The target is the divalent-cation tolerance protein CutA: MKIYIVNTFLPELNKAKKIAKIILDKRLAACVNINDKIQSFFWWKNKISKEEEIELSFKTSYNKIQPLIKYIEKNHPYECPSVLVYEIKKTNKKYIQWVINETK

The starting binder is a nanobody, numbered sequentially along its chain: QVQLQESGGGLVQPGGSLRLSCAASGFTGDYYYVYWVRQAPEKGLEWVSTIRGKKGKIYYKDSVKGRFTVSRDNAKNTLYLQMNSLKPEDAAQYYCATGSGKFAAYAYRGQGTQVTVSS

Structure prediction before any mutation:
């Protein structure tokens, strides 16, 4: 059985917390990790700019990936947010089973 | 050629109000996301609000919710940011921006308009 990390960034902590709770309620992820005070550096106005963002990391099962992406895109304040999916190649067996059980 | 022009900035006392305008021209199409962002000197860019198209949801940063209101005049392709109960932390250069996303290779923004809040 395989599990996945889905990652996205939001501009504000309270919106991240609200989305995280709804995603858990919908069983689209087993766990949501929130890392606040992320600094994102990017080109803007022909200069390197930075913005403080909130990172969300979702642990989920294969069948929930597409519904999770769809929910994030629909409820994101950005038109084209980054939503990245990573396959977990190796992790402890009990954690795999827990993620699968919580995303039924 | 896409052009955005912000206006309506100025100096106000704490608790005061300002109305910013974002005039857009050179866009094709009927639907776009528009962002209000702000930047204080030597600080990072801070998201303030997103307007999702003509009738879409409006998102506000929590610290401005209830104090700031976005409105849109689609006939004039103009957005307004009504800022009430201004605080010193609201002082910044304000920009409106548009495009396909935050990190898209777009430069649709104006020169900005300065909001100064004196205590």
């Amino acid at each position: 059985m395989k599990i996945y990390i889905v990652n996205t960034f939001l501009p504000e902590l309270n919106k991240a917390k609200k989305i995280a709770k709804i995603i858990l309620d919908k069983r689209l992820a087993a766990c949501v990790n929130i890392n606040d005070k992320i600094q994102s550096f990017f080109w803007w106005k022909n200069k390197i700019s930075k913005e403080e963002e909130i990172e969300l990391s979702f642990k989920t099962s294969y069948n929930k990936i597409q519904p999770l992406i769809k929910y994030i895109e629909k409820n994101h304040p950005y038109e084209c947010p980054s939503v990245l999916v990573y396959e977990i190649k190796k992790t402890n067996k009990k954690y795999i089973q827990w993620v699968i059980n919580e995303t039924k | 050629q896409v052009q955005l022009q912000e206006s309506g900035g100025g100096l106000v006392q704490p608790g005061g109000s300002l109305r910013l305008s974002c005039a857009a021209s050179g866009f094709t199409g009927d639907y776009y996301y528009v962002y209000w962002v702000r930047q204080a000197p030597e600080k990072g860019l801070e998201w303030v609000s997103t307007i999702r198209g003509k009738k879409g949801k409006i998102y506000y940063k929590d610290s401005v919710k209830g104090r700031f209101t976005v409105s849109r005049d689609n006939a004039k392709n103009t957005l307004y940011l009504q800022m009430n109960s201004l605080k010193p932390e609201d002082a910044a250069q304000y920009y409106c921006a548009t495009g396909s996303g935050k990190f898209a290779a777009y430069a649709y923004r104006g020169q900005g308009t300065q909001v100064t809040v004196s205590s």

All structures and binding effects described here are computed predictions, not measurements.

## Three tyrosines and an arginine

What does Y33H/Y35H/R52E/Y59I do to the starting design?

The predicted effect is negative, so the starting design remains the template. There, binder Y33 and Y35 in CDR1 lie against target Y78, and Y35 hydrogen-bonds to the backbone of target E79. In CDR2, R52 bonds to the backbone of target K74, while Y59 rests on target K15 and P77. The mutant has no reliable pose, and no single mutation can be blamed.

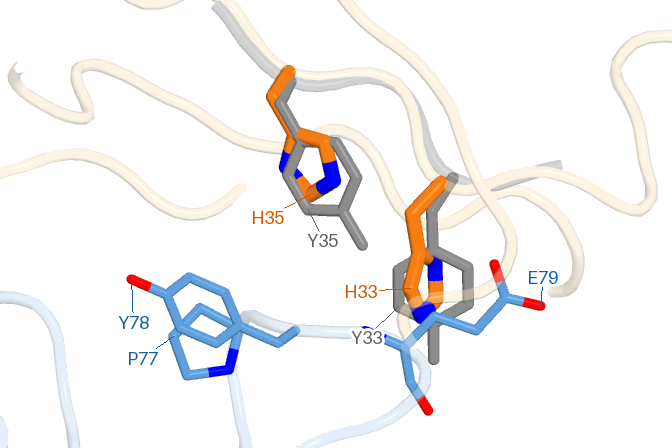
Y33H/Y35H is overlaid on the template's pose near target P77, Y78 and E79, with old side chains gray, new ones orange and target residues blue. These views use one predicted model apiece and draw its polar contacts as dashes; the discussion ignores those that don't recur across predictions.

## Changes in every CDR

How does Y35F/R52H/Y59P/S100G fare?

Its predicted effect is negative. Binder F35 lacks tyrosine's hydroxyl, H52 has less reach than arginine, and P59 may distort its strand. G100 removes a side chain that only grazed target E79 and C80. Any of these could matter, but the mutant cannot be placed with confidence.

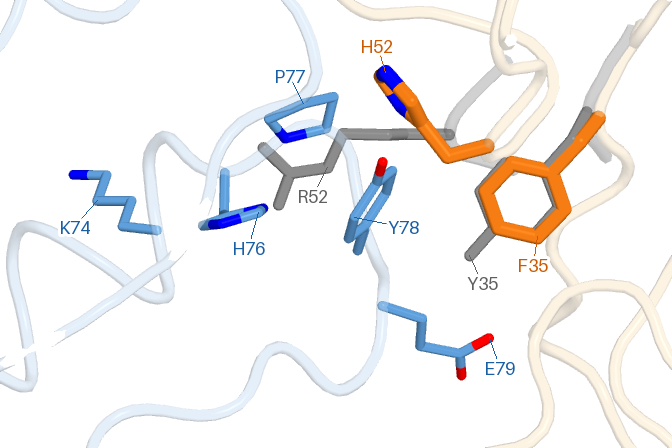
Y35F/R52H is laid onto the template's pose beside target K74 and H76 to E79.

## Tyrosines in CDR1 and CDR3

What follows from Y32H/Y33N/Y106F?

The predicted effect is positive, and this mutant becomes the template. Binder N33 gives up the tyrosine's contact with target Y78 but hydrogen-bonds to E79, a suitable partner for an amide. Binder positions 32 and 106 make no lasting contact before or after. Among other shifts, binder R52 gains a bond to the backbone of target E73, while binder Y95 loses one to target K45. The new bonds may help, though no mutation is tested alone.

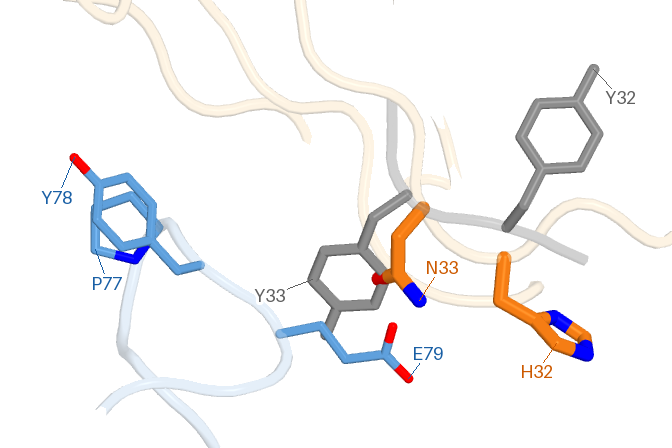
Y33N/Y32H is shown with target P77, Y78 and E79.

## Relocating a CDR2 charge

What happens with N33G/R52L/Y59R/A105I?

The predicted effect is strongly negative. Template R52 bonds to the target backbone at E73, K74 and H76, which a leucine side chain cannot do. The other mutations replace side chains touching target E79, H76, P77 and W44. With no dependable pose, the loss of R52 is only a likely contributor.

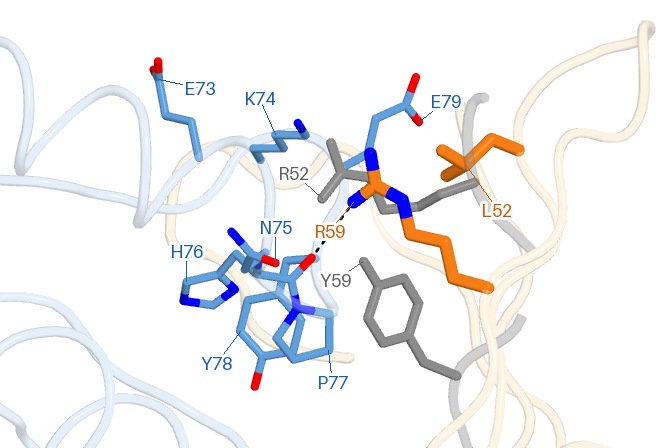
R52L/Y59R appears beside target E73 to E79.

## Arginine at position 104

Does A104R alone make a difference?

The predicted effect is neutral, and the template is kept. Binder A104 has no stable contact, whereas arginine reaches from CDR3 to target F42 and forms a salt bridge with E53. Losses elsewhere may offset this: binder K102 leaves target F42, and binder G110 loses its backbone bond to target K45.

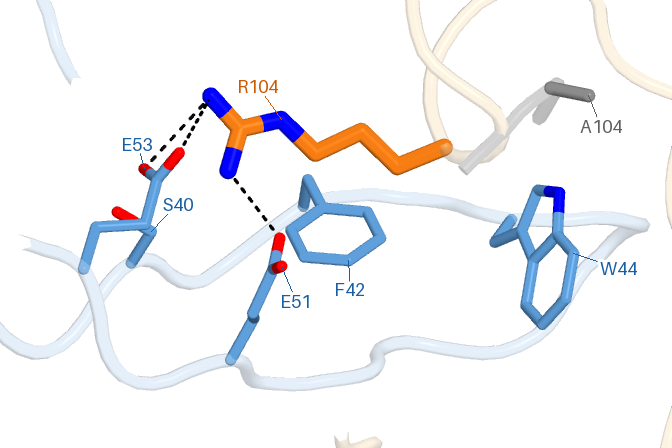
A104R is shown near target F42, E51 and E53, with the template laid onto the new pose.

## Polar side chains in CDR2 and CDR3

What comes of Y59Q/G101S/A105D?

This mutant has a strongly negative predicted effect. In the template, Y59 covers target H76 and P77, G101 brushes target C80, and A105 sits against target W44. Removing an aromatic ring or putting a charge beside tryptophan could be costly, but no trustworthy pose is available to tell.

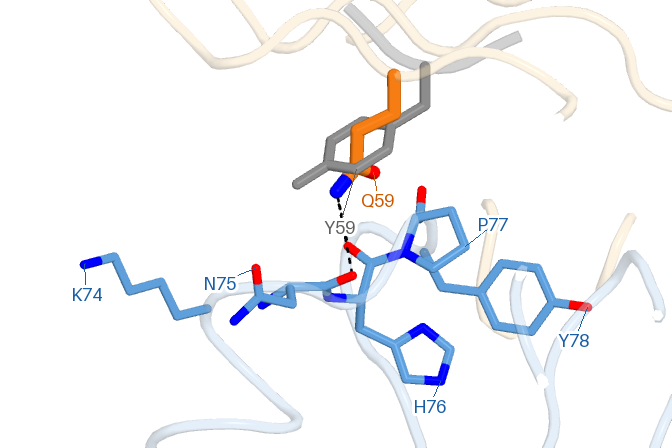
Y59Q is drawn with target K74 to Y78.

## A lysine in CDR2

How does K57T compare with the template?

The predicted effect is neutral, and the mutation is not carried forward. Binder K57 only skims target N75, and threonine makes no persistent contact, suggesting that this position contributes little.

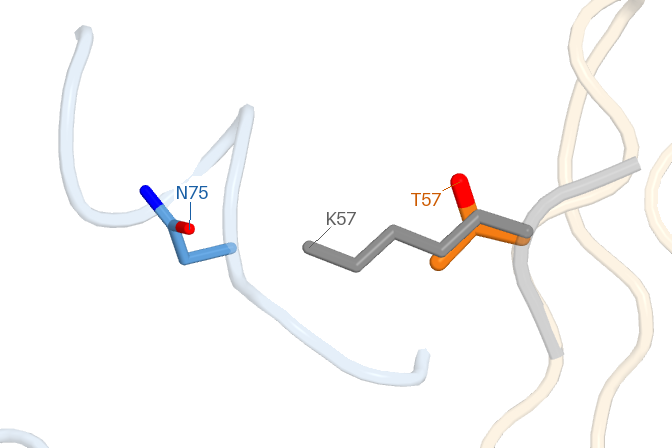
K57T is shown near target N75.

## Three different rings

What does N33W/F103H/A105P bring?

A negative effect is predicted. Template F103 nestles among target F42, W44, E51 and Y78, a largely aromatic patch that may suit polar histidine less well. The mutant also replaces binder N33, which bonds to target E79, and binder A105, which touches target W44. Its pose is too uncertain to separate these effects.

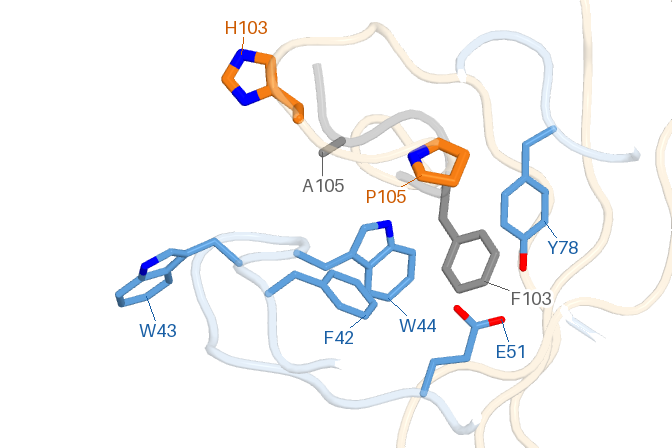
F103H/A105P is overlaid on the template's pose by target F42, W44, E51 and Y78.

## Valine at position 52

What does R52V do by itself?

Its predicted effect is strongly negative. Binder R52 donates hydrogen bonds to the target backbone at E73, K74 and H76, where a helix ends and exposed carbonyls favor a positive charge. Short, nonpolar valine offers neither donors nor charge, which probably explains why no convincing pose remains.

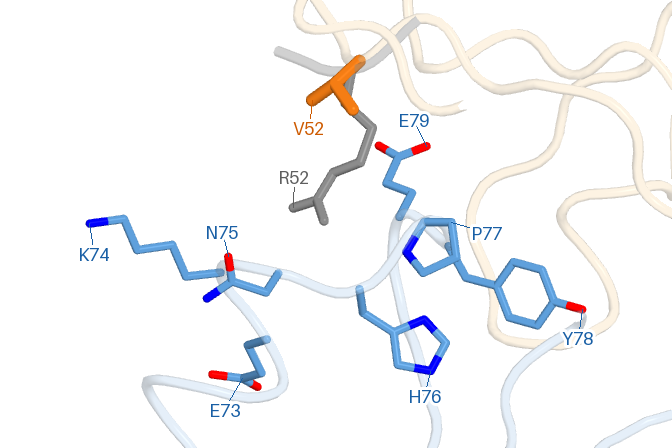
R52V is drawn alongside target E73 to E79.

## Glutamate at position 35

How does the binder respond to Y35E?

The predicted effect is large and negative. Binder Y35 lies against target Y78 and bonds to the backbone of E79. Glutamate removes the ring and its hydroxyl while bringing negative charge toward an acidic residue. The mutant has no reliable pose, so any of these changes could be responsible.

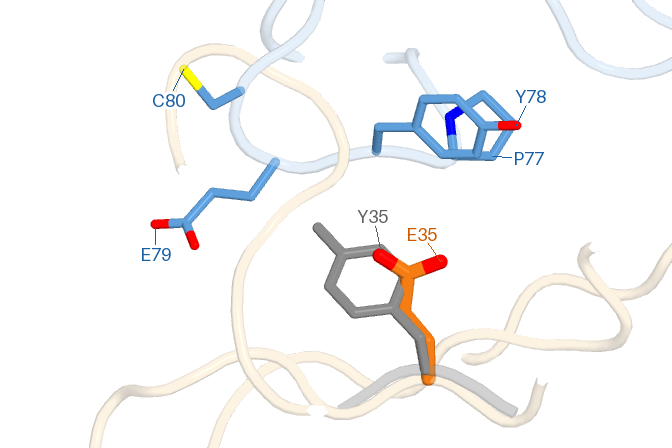
Y35E is laid onto the template's pose beside target P77 to C80.

## CDR3 together with position 33

Where does N33G/G99E/A104R/A105P lead?

The predicted effect is positive, making this the new template. The pose shifts, and binder R104 lies on target F42 with salt bridges to both E51 and E53. Binder P105 meets target Y78, where alanine met W44. Binder E99 touches target C80, though near the like charge of E79.

Binder G33 loses asparagine's bond to target E79, but the backbone of binder G53 gains one. Binder F106 reaches target E51, while framework V37 and L45 leave target W44. A104R was neutral alone, and N33G and A105P each appeared in poorer mutants, so the benefit may depend on the combination.

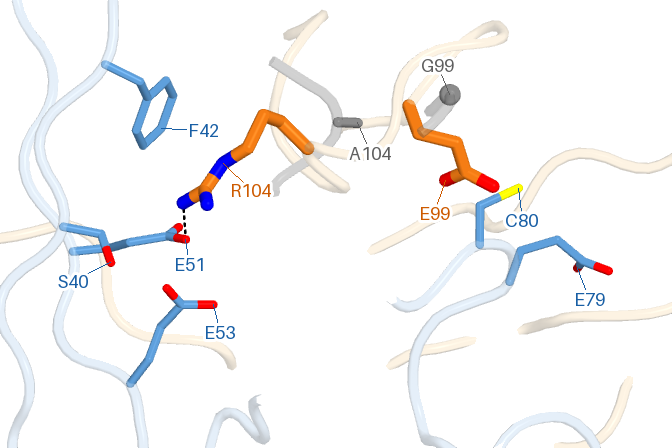
A104R/G99E appears with target F42, E51, E53, E79 and C80, the earlier binder laid onto the new pose.

## Phenylalanine at position 29

What is the result of G29F?

A positive effect is predicted, and the mutation joins the template. Neither residue at this CDR1 position holds a contact with the target. Binder E99 now rests against target E79, but the contacts do not really explain the gain.

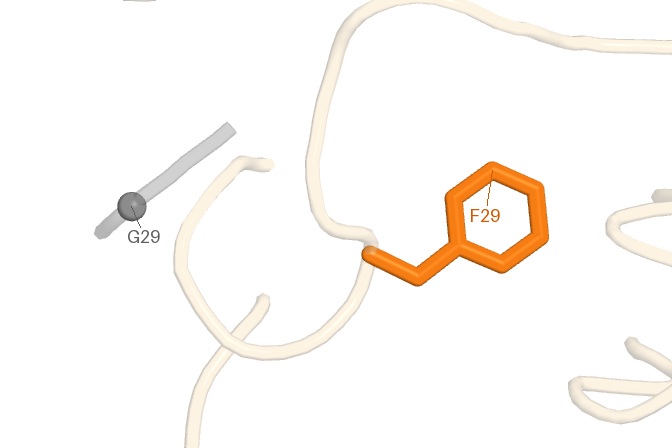
G29F is shown with the earlier binder laid onto the new pose and no target residue close enough to draw.

## Redistributing charge

How does Y31D/R52E/E99S/A107P turn out?

The predicted effect is strongly negative. Template R52 now forms a salt bridge with target E79 as well as backbone bonds, so reversing its charge probably causes repulsion. Proline could also disrupt the backbone bond from binder A107 to target W44. Binder Y31 and E99 both border target E79, but the mutant cannot be placed well enough to judge their replacements.

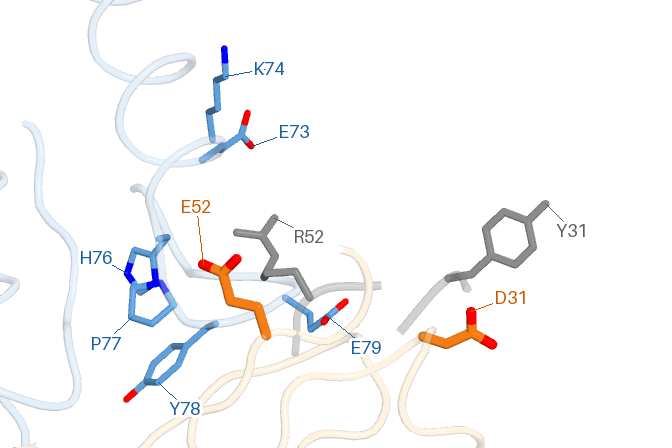
R52E/Y31D is drawn with target E73, K74 and H76 to E79.

## Positions 35, 50 and 59

What does Y35N/T50F/Y59E change?

It has a large negative predicted effect. All three template residues hold the target loop from H76 to E79, with binder T50 hydrogen-bonding to the backbone of target P77. Phenylalanine cannot make that bond and may crowd the loop, while the other mutations remove aromatic surfaces. No credible pose emerges.

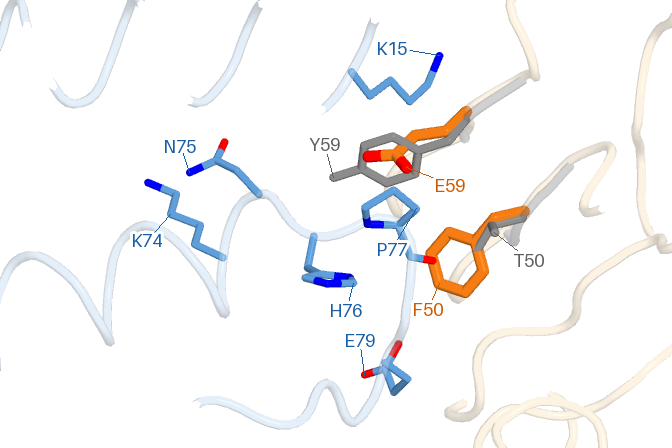
Y59E/T50F is overlaid on the template's pose near target K15, H76, P77 and E79.

## Positions 54, 99 and 106

What happens with K54N/E99I/F106L?

The predicted effect is strongly negative. Binder L106 makes a backbone bond to target W44 but loses phenylalanine's packing against E51 and Y78. Binder I99 only grazes target E79 and C80, and binder N54 loses lysine's faint contact with E79. Binder R52 also lets go of target Y78, so looser packing around that tyrosine may contribute.

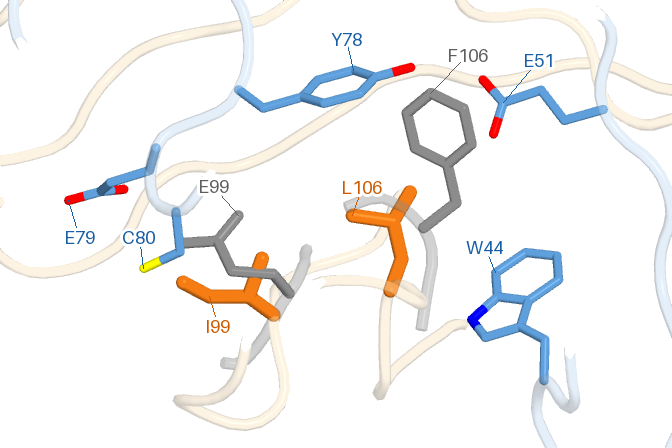
F106L/E99I appears with target W44, E51, Y78, E79 and C80.

## Lysine at position 104

How does R104K compare?

Its predicted effect is strongly negative. Binder R104 rests on target F42 and bridges E51 and E53, whereas the lysine mutant has no dependable pose. Charge alone seems insufficient: arginine's broad, flat guanidinium group is probably better at engaging both carboxylates beside an aromatic ring.

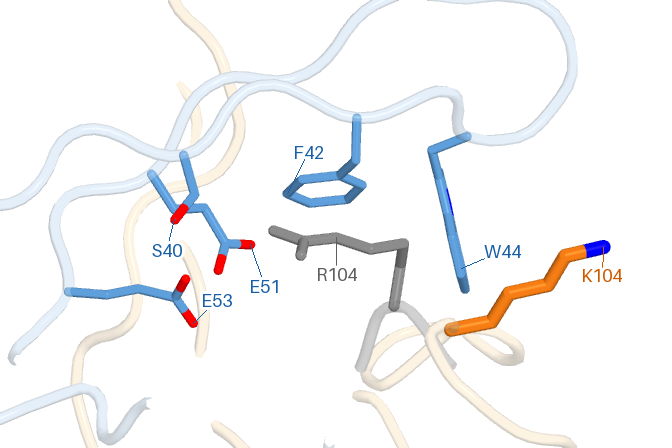
R104K is shown with target S40, F42, W44, E51 and E53.

## Two acids and a methionine

What does T50D/Y59E/R104M do?

A strongly negative effect is predicted. Methionine cannot keep the salt bridges from binder R104 to target E51 and E53. Acids replace the two CDR2 residues resting on target P77, where backbone carbonyls are unlikely to welcome them. The pose is uncertain, and the causes cannot be separated.

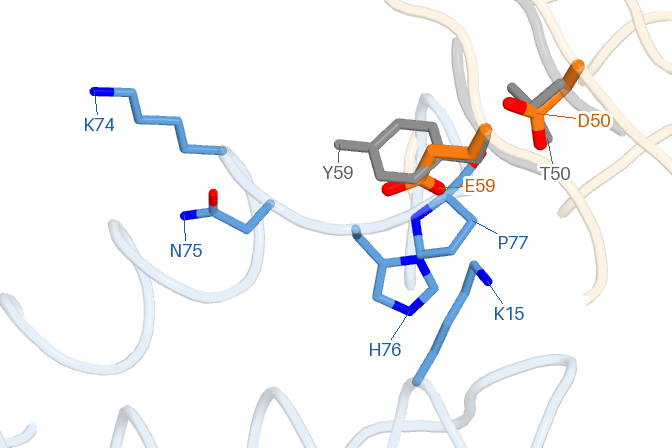
Y59E/T50D is laid onto the template's pose near target K15 and K74 to P77.

## The resulting design

The best design carries G29F/Y32H/Y33G/G99E/A104R/A105P/Y106F. The predicted effect relative to the start is strongly positive, with moderate confidence in the modelled interface. Its sequence is: QVQLQESGGGLVQPGGSLRLSCAASGFTFDYHGVYWVRQAPEKGLEWVSTIRGKKGKIYYKDSVKGRFTVSRDNAKNTLYLQMNSLKPEDAAQYYCATESGKFRPFAYRGQGTQVTVSS

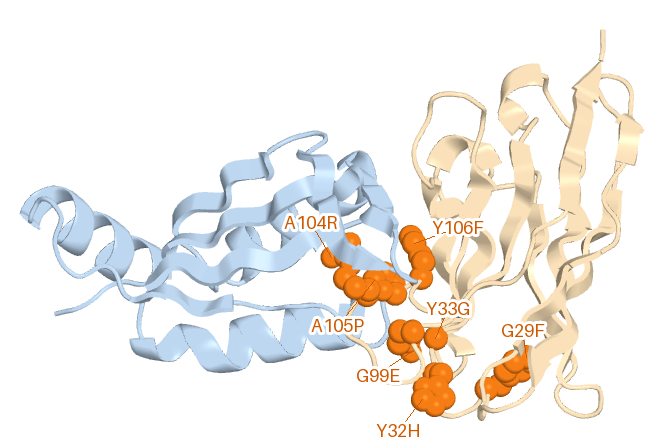
The whole complex shows the target in pale blue and the binder in pale orange, with side chains that differ from the start as orange spheres.

What does CutA want from a binder?

The predictions favor a close hold on the target segment from E73 to C80. Binder R52 supplies hydrogen bonds and positive charge there, and Y35 supplies a ring and a hydroxyl. In the final pose, arginine at binder position 104 is favored even over lysine against target F42, E51 and E53. Single mutations support all three choices.

Evidence from contacts and combined mutations is less direct. It favors the binder's small, polar T50 and aromatic Y59 against target P77, its E99 against target C80, and its P105 and F106 against target Y78. Framework W47 and D62 cover the target's P11 to K15 stretch, and binder F29 is favored without a direct contact.

The predictions disfavor shortening binder R52 or R104 and removing the ring of Y35. They also weigh against combinations that put acids at binder positions 50, 52 or 59, or that remove the ring at 59 or 106.